# Side-chain edits in a minibinder against a DUF86 protein

The starting design was a helical minibinder of 64 residues, modelled with its first and fourth helices lying against a bacterial DUF86 domain-containing protein.

Target: MVSVEKITDKFSQLDEFLLILKGMQSTPLEAFLGDKILIGSAKYYLQVSIECCLDIANHIIAAETFRAPRDYADSFKVLEEHAILNADQGIKLRQMAKFRNRLVHLYGEIDDAYLYEFVSKDLQDILDFKKVIAAKFLTPPEASSNESPQRR

Starting design: MRRYTRREILEFLIFFDVTGDETYREIAFEALAREIESRLTAAELRDLYENDPIEFFRILRETP

On the binder's first helix, Ile14 rested against target Thr8 and Phe11, Val18 against target Lys131 and Ala134, and Phe15 along the target loop from Leu138 to Pro141. Binder Tyr49, Pro53, Ile54 and Phe57 covered a helical patch around target Leu19 and Ile20, while binder Arg61 paired with target Glu16.

All structures and binding effects described here were computed, and confirming them would take experiments. Each mutant was made from the best design so far, the baseline, and compared with it.

## Phenylalanine 15 to tyrosine

Changing phenylalanine 15 to tyrosine was predicted to be deleterious. The phenyl ring had lain along target Leu138, Thr139, Pro140 and Pro141, and the mutant could not be placed reliably. The added hydroxyl may have been hard to accommodate against this largely nonpolar loop.

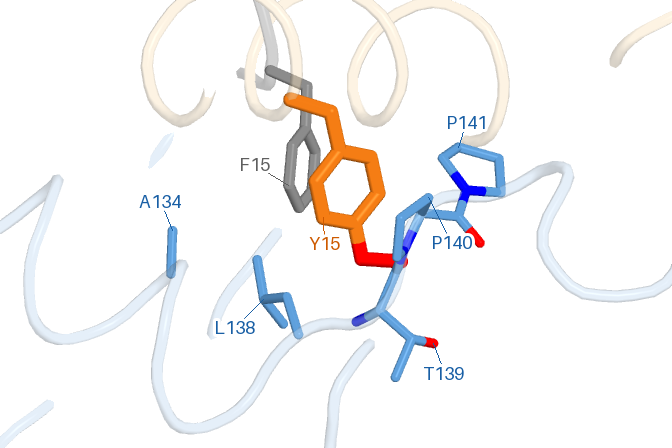
Phenylalanine 15 to tyrosine, with the old side chain in gray, the new one in orange, and target Ala134 and Leu138 to Pro141 in blue. Dashes in these pictures mark polar contacts in a single prediction; some don't hold up in repeat predictions, and the text doesn't count them.

## Arginine 2 to lysine

The arginine 2 to lysine mutant scored level with the baseline and was set aside. Neither side chain held a steady target contact from this loop near the binder's amino terminus, and the positive charge was conserved. Binder Arg7 picked up packing against target Thr8, to no evident benefit.

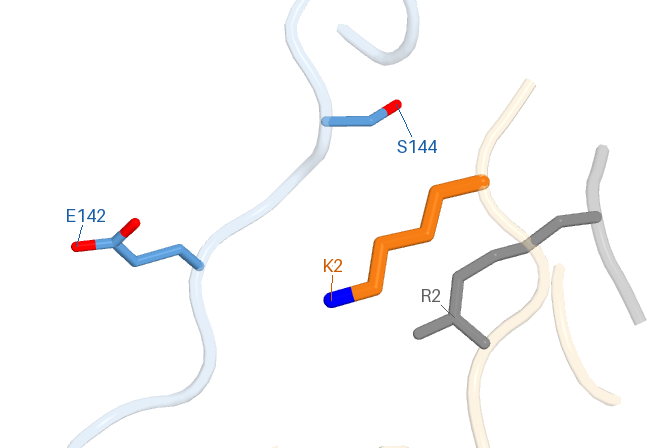
Arginine 2 to lysine, with target Glu142 and Ser144.

## Valine 18 to tryptophan

With valine 18 changed to tryptophan, the design was far less likely to bind, by the model. Valine had fitted against Lys131 and Ala134 on a target helix, and no dependable binding arrangement emerged for the mutant. An indole was probably too large for a spot where the two helices approached closely.

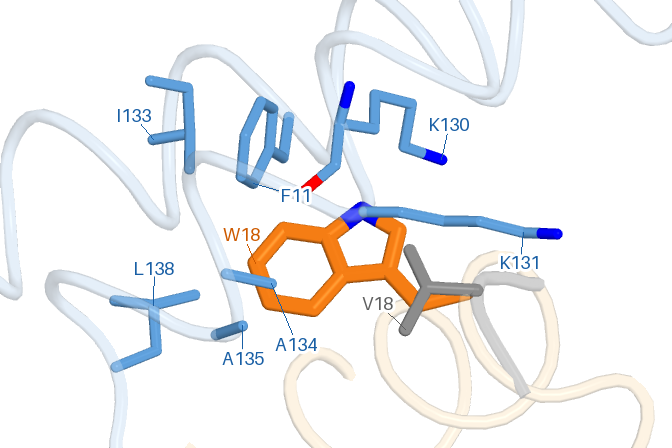
Valine 18 to tryptophan, laid onto the baseline pose near target Phe11, Lys130, Lys131, Ala134 and Leu138.

## Phenylalanine 12 to leucine

Phenylalanine 12 to leucine was predicted to be neutral and was not kept. From the first helix, leucine met target Pro141 as the ring had, although binder Val18 lost touch with target Ala134. The proline apparently did not require an aromatic partner at this position.

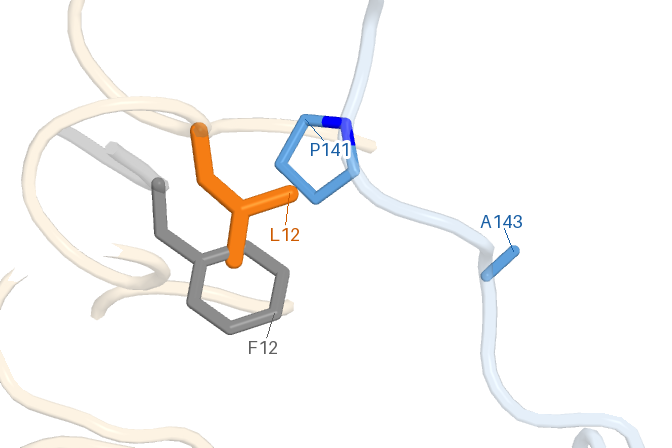
Phenylalanine 12 to leucine, beside target Pro141 and Ala143.

## Aspartate 17 to leucine

The aspartate 17 to leucine mutant scored below the baseline. This first-helix aspartate had mixed surroundings, forming a salt bridge with target Lys130 while sitting near the like charge of target Asp15. With leucine, the binder's placement became uncertain. Any relief from repulsion seems to have been outweighed by putting a hydrocarbon among charged groups.

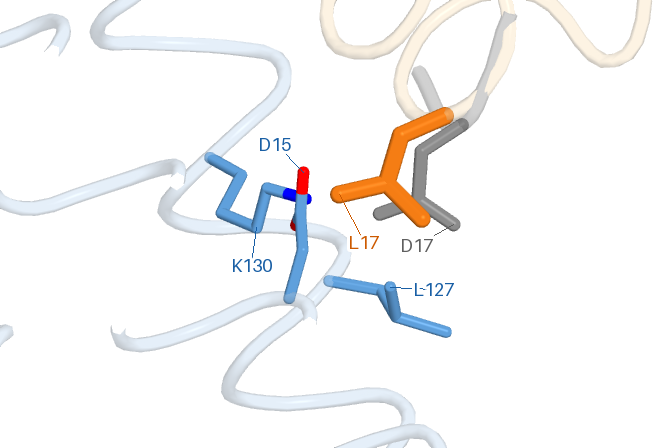
Aspartate 17 to leucine, overlaid on the baseline pose with target Asp15, Leu127 and Lys130.

## Phenylalanine 12 to methionine

Changing phenylalanine 12 to methionine left the design about as likely to bind, by the model, so the baseline stood. The flexible, nonpolar methionine preserved the contact with target Pro141. Elsewhere, binder Leu10 reached target Thr8, binder Ile27 reached target Ala143, and binder Asp17 formed a salt bridge with target Lys22, while binder Val18 left target Ala134. Together these shifts brought no net advantage.

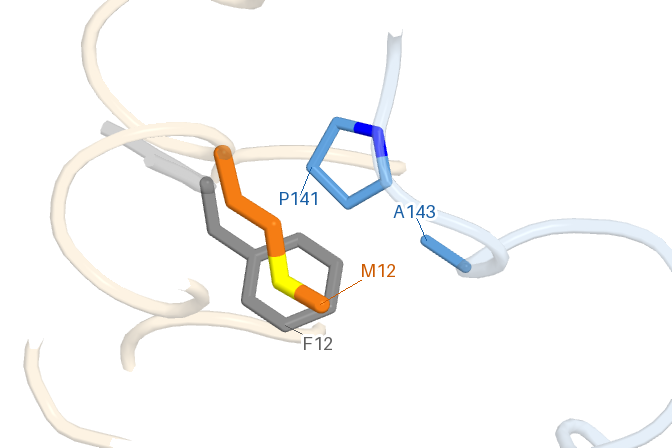
Phenylalanine 12 to methionine, beside target Pro141 and Ala143.

## Glutamate 37 to aspartate

Glutamate 37 to aspartate came out neutral in the prediction and was not carried forward. The edit shortened an acidic side chain in a binder loop that had no lasting contact with the target in either form. A new hydrogen bond from binder Tyr4 to the backbone of target Ser144 made no apparent difference.

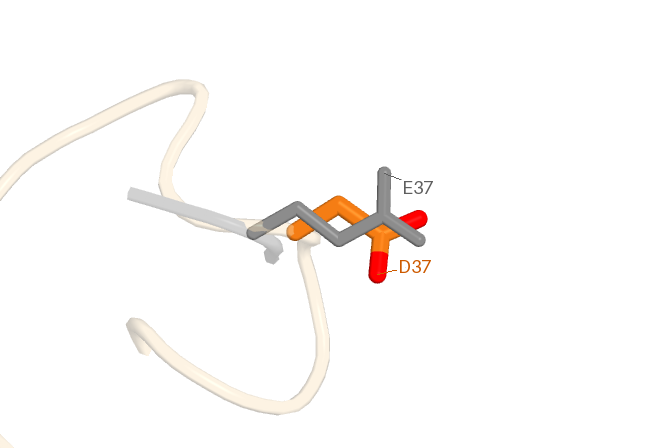
Glutamate 37 to aspartate, with no target residue close enough to draw.

## Valine 18 to phenylalanine

The valine 18 to phenylalanine mutant scored far below the baseline. Valine's packing against target Lys131 and Ala134 gave way to a complex with no well-defined arrangement. Taken with tryptophan, this suggested that the site had too little room for an aromatic ring, however hydrophobic.

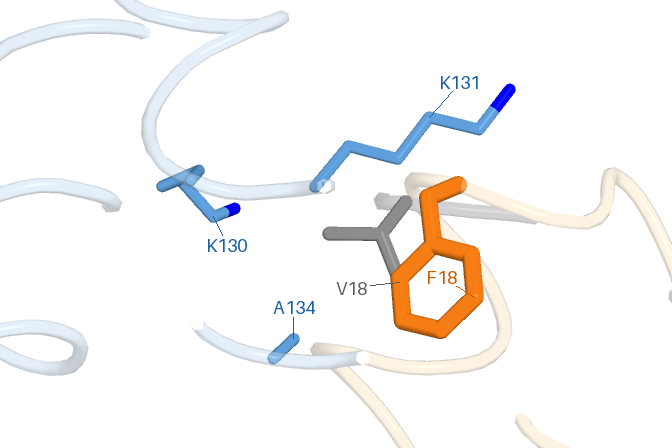
Valine 18 to phenylalanine, with target Lys130, Lys131 and Ala134.

## Glutamate 11 to leucine

Changing glutamate 11 to leucine made the design far more likely to bind, by the model, and this mutant became the baseline. Glutamate had packed only against target Pro141, whereas leucine also reached target Thr8 and Leu138, spanning a helix and the loop. Binder Leu10 gained target Thr8 too, and binder Val18 lost target Ala134. The likely benefit lay in replacing a carboxylate, which is costly to bury, with a side chain suited to this mostly nonpolar patch.

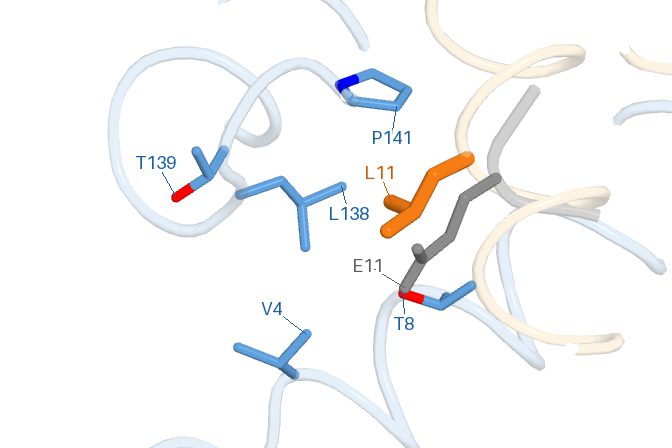
Glutamate 11 to leucine, among target Val4, Thr8, Leu138, Thr139 and Pro141.

## Phenylalanine 15 to glutamine and phenylalanine 57 to tyrosine

Together, phenylalanine 15 to glutamine and phenylalanine 57 to tyrosine were predicted to be strongly deleterious. Binder Phe15 had covered target Ala134 and Leu138 to Pro141, and binder Phe57 had lain over target Asp15, Glu16 and Leu19. The mutant had no convincing placement. Added polarity could have disturbed either patch, and the two effects could not be separated.

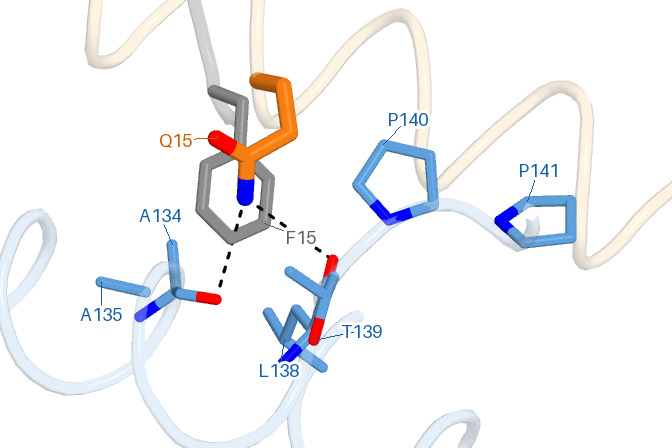
Phenylalanine 15 to glutamine, with target Ala134, Ala135 and Leu138 to Pro141.

## Arginine 61 to serine

Arginine 61 to serine left the design less likely to bind, by the model. Arginine had reached from the fourth helix to form a salt bridge with target Glu16, while the short, uncharged serine found no steady partner. Loss of that charge pair was the simplest explanation.

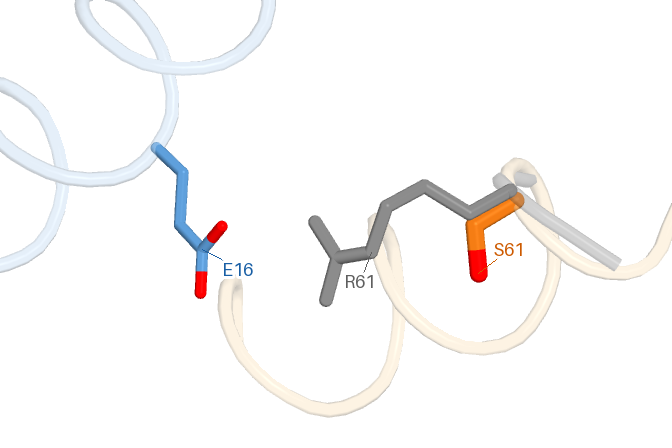
Arginine 61 to serine, with target Glu16.

## Phenylalanine 29 to leucine

The phenylalanine 29 to leucine mutant scored above the baseline and replaced it. This position on the binder's second helix made no persistent target contact before or after the edit, so the contacts did not explain the gain.

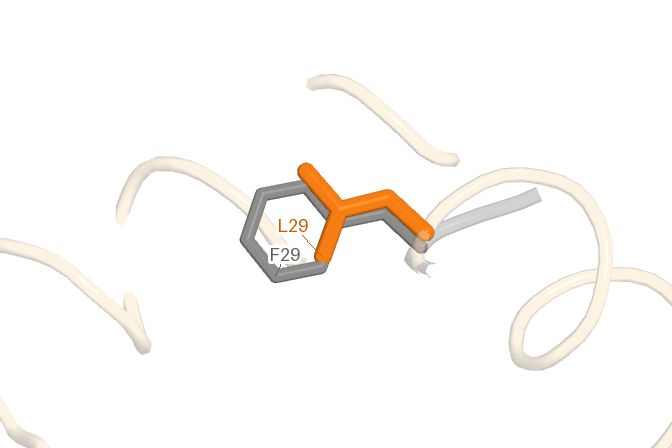
Phenylalanine 29 to leucine, with no target residue near enough to show.

## Leucine 10 to alanine

Leucine 10 to alanine was predicted to be beneficial and joined the baseline. Leucine had packed from the first helix against target Thr8 and Ser12, which alanine only grazed. A large hydrophobic group may have been a poor match for these small polar residues, and alanine is well suited to a helix, though the contacts alone did not settle the reason.

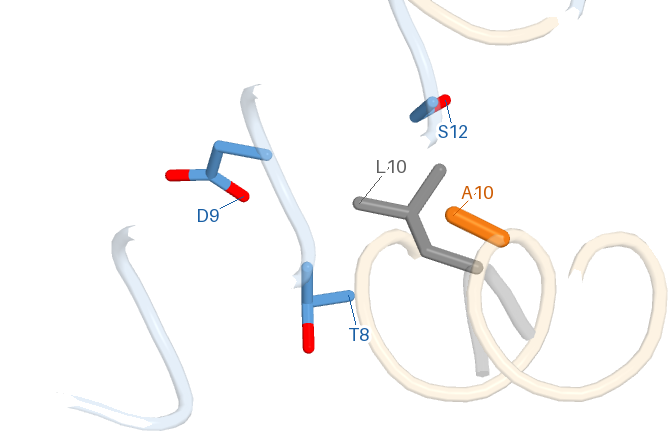
Leucine 10 to alanine, beside target Thr8, Asp9 and Ser12.

## Leucine 11 to glutamate

Reverting leucine 11 to glutamate gave a mutant that scored below the baseline. Glutamate kept the contact with target Thr8 but lost target Leu138 and Pro141. Its neighbours shifted along the target loop: binder Phe15 gained Pro141, binder Glu8 lost it, and binder Tyr24 moved to it from Pro140. The result again pointed to a preference for nonpolar packing here, and leucine stayed.

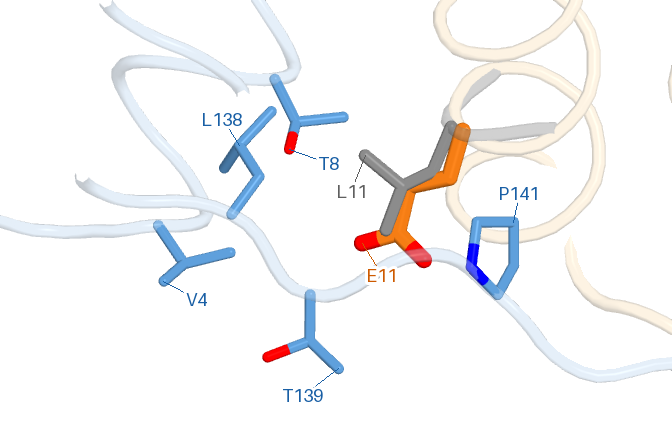
Leucine 11 to glutamate, among target Val4, Thr8, Leu138, Thr139 and Pro141.

## Aspartate 17 to serine and isoleucine 36 to serine

The mutant combining aspartate 17 to serine with isoleucine 36 to serine was more likely to bind, by the model, and both edits entered the baseline. Binder Asp17 had formed salt bridges with target Lys22 and Lys130, at the price of lying near target Asp15. Serine hydrogen-bonded to that same Lys130, plausibly removing the repulsion while keeping a polar link that leucine could not offer. Binder position 36, in a loop, had no steady target contact either way, but neither edit was tried alone, so the gain belonged to the pair.

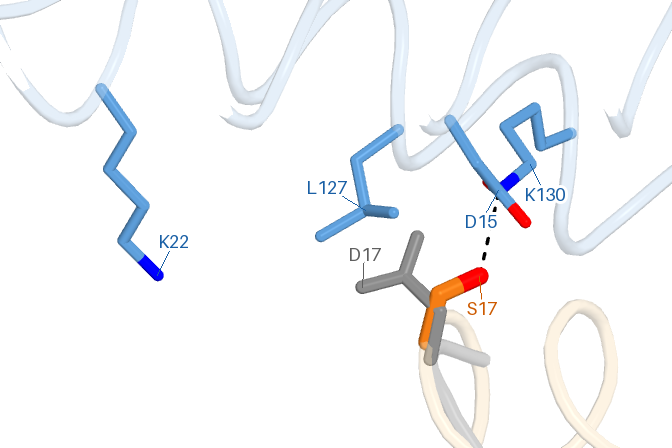
Aspartate 17 to serine, with target Asp15, Lys22, Leu127 and Lys130.

## Leucine 11 to phenylalanine and tyrosine 24 to methionine

Leucine 11 to phenylalanine, paired with tyrosine 24 to methionine, scored far below the baseline. The leucine had fitted among target Thr8, Leu138 and Pro141, and the tyrosine had reached target Pro140 from the second helix. No trustworthy arrangement was found for the mutant. Crowding by the new ring, loss of the tyrosine's packing, or both could have been responsible.

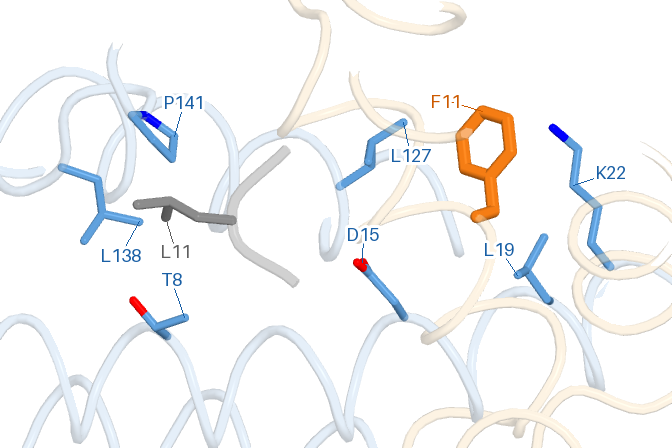
Leucine 11 to phenylalanine, superimposed on the baseline pose, with target residues including Thr8, Leu138 and Pro141.

## Alanine 31 to glycine

The prediction for alanine 31 to glycine was neutral, and alanine was retained. Neither residue engaged the target steadily from the second helix. Glycine tends to destabilize helices, but no such cost showed in this comparison.

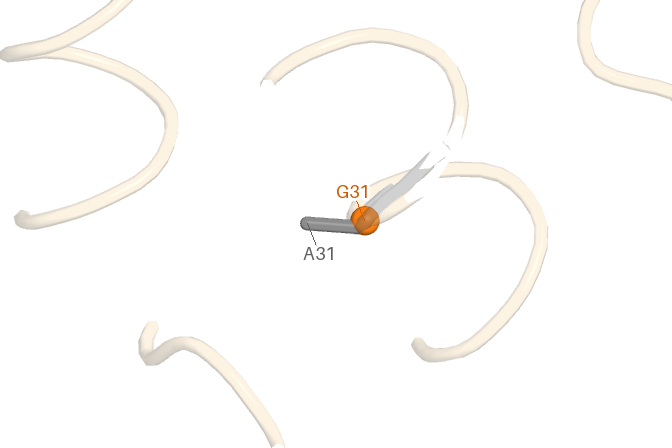
Alanine 31 to glycine, with no target residue within drawing range.

## Phenylalanine 15 to tryptophan

With phenylalanine 15 changed to tryptophan, the mutant scored about the same as the baseline and was not adopted. The indole kept target Ala134, Leu138, Thr139 and Pro140 and added Pro141. Meanwhile, binder Glu8 lost target Pro141 and binder Leu11 lost target Leu138. The site seemed to have room for a larger ring, whose extra packing may have come at its neighbours' expense.

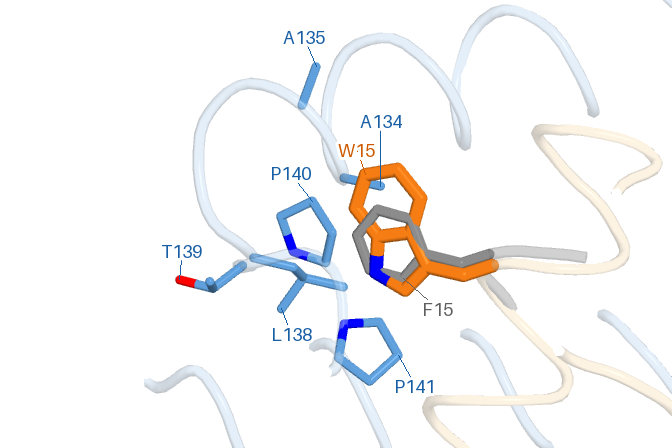
Phenylalanine 15 to tryptophan, with target Ala134, Ala135 and Leu138 to Pro141.

## Valine 18 to asparagine and phenylalanine 57 to methionine

Combining valine 18 to asparagine with phenylalanine 57 to methionine was predicted to be highly deleterious. Asparagine kept valine's packing against target Lys130 and Lys131 and added a hydrogen bond to the former. Methionine held target Glu16 but gave up Asp15 and Leu19. Binder Ser17 gained a hydrogen bond to target Asp15, while binder Arg7 lost its salt bridge with target Asp9 and binder Pro53 left target Ile20. The new hydrogen bonds apparently could not offset these losses, although neither edit could be blamed alone.

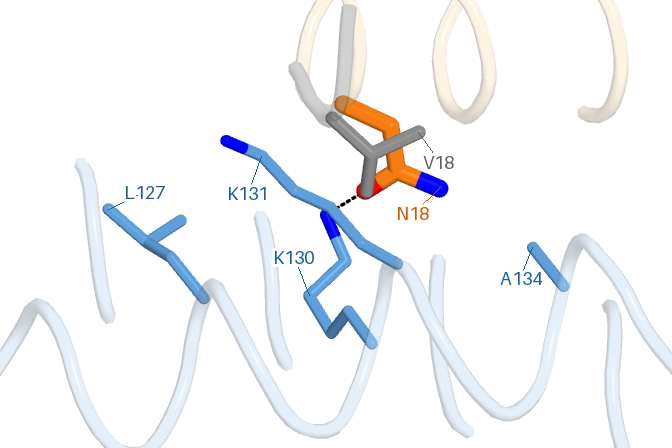
Valine 18 to asparagine, with target Leu127, Lys130, Lys131 and Ala134.

## The final design and what the target wants

The best design overall carried leucine 10 to alanine, glutamate 11 to leucine, aspartate 17 to serine, phenylalanine 29 to leucine and isoleucine 36 to serine. It scored far above the start, and its interface was predicted with confidence.

Final design: MRRYTRREIALFLIFFSVTGDETYREIALEALARESESRLTAAELRDLYENDPIEFFRILRETP

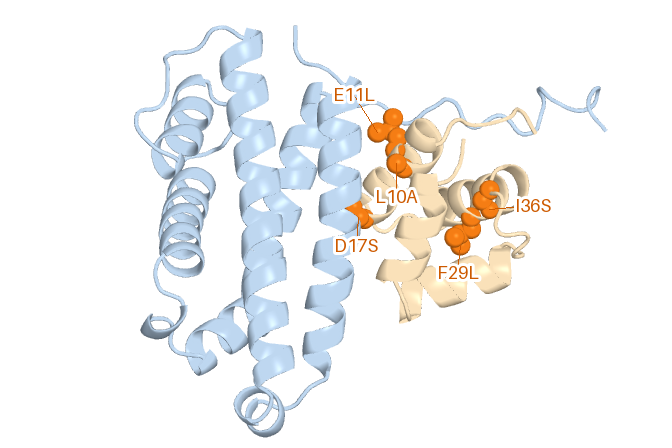
The whole final complex, with the target in pale blue, the binder in pale orange, and side chains that differ from the start as orange spheres.

The predictions favored a first helix with nonpolar side chains of well-matched size. That meant leucine rather than glutamate at binder position 11, among target Thr8, Leu138 and Pro141, with the unedited binder Ile14 alongside. At position 15, phenylalanine or tryptophan suited the target loop, and at position 18 a compact valine suited the helix at target Lys130 and Lys131. Binder position 10 did better with alanine than leucine, while position 12 accepted phenylalanine, leucine or methionine.

Among the target's charges, the predictions favored binder Arg61 opposite target Glu16 and a polar residue at binder position 17, where serine was supported only as part of a pair. Binder Phe57 over target Leu19 looked worth keeping, though it too was changed only alongside other edits. The choices to avoid in the binder, by the model, were aromatic bulk at 18, a carboxylate at 11, tyrosine at 15, leucine at 17 and loss of the salt bridge at 61.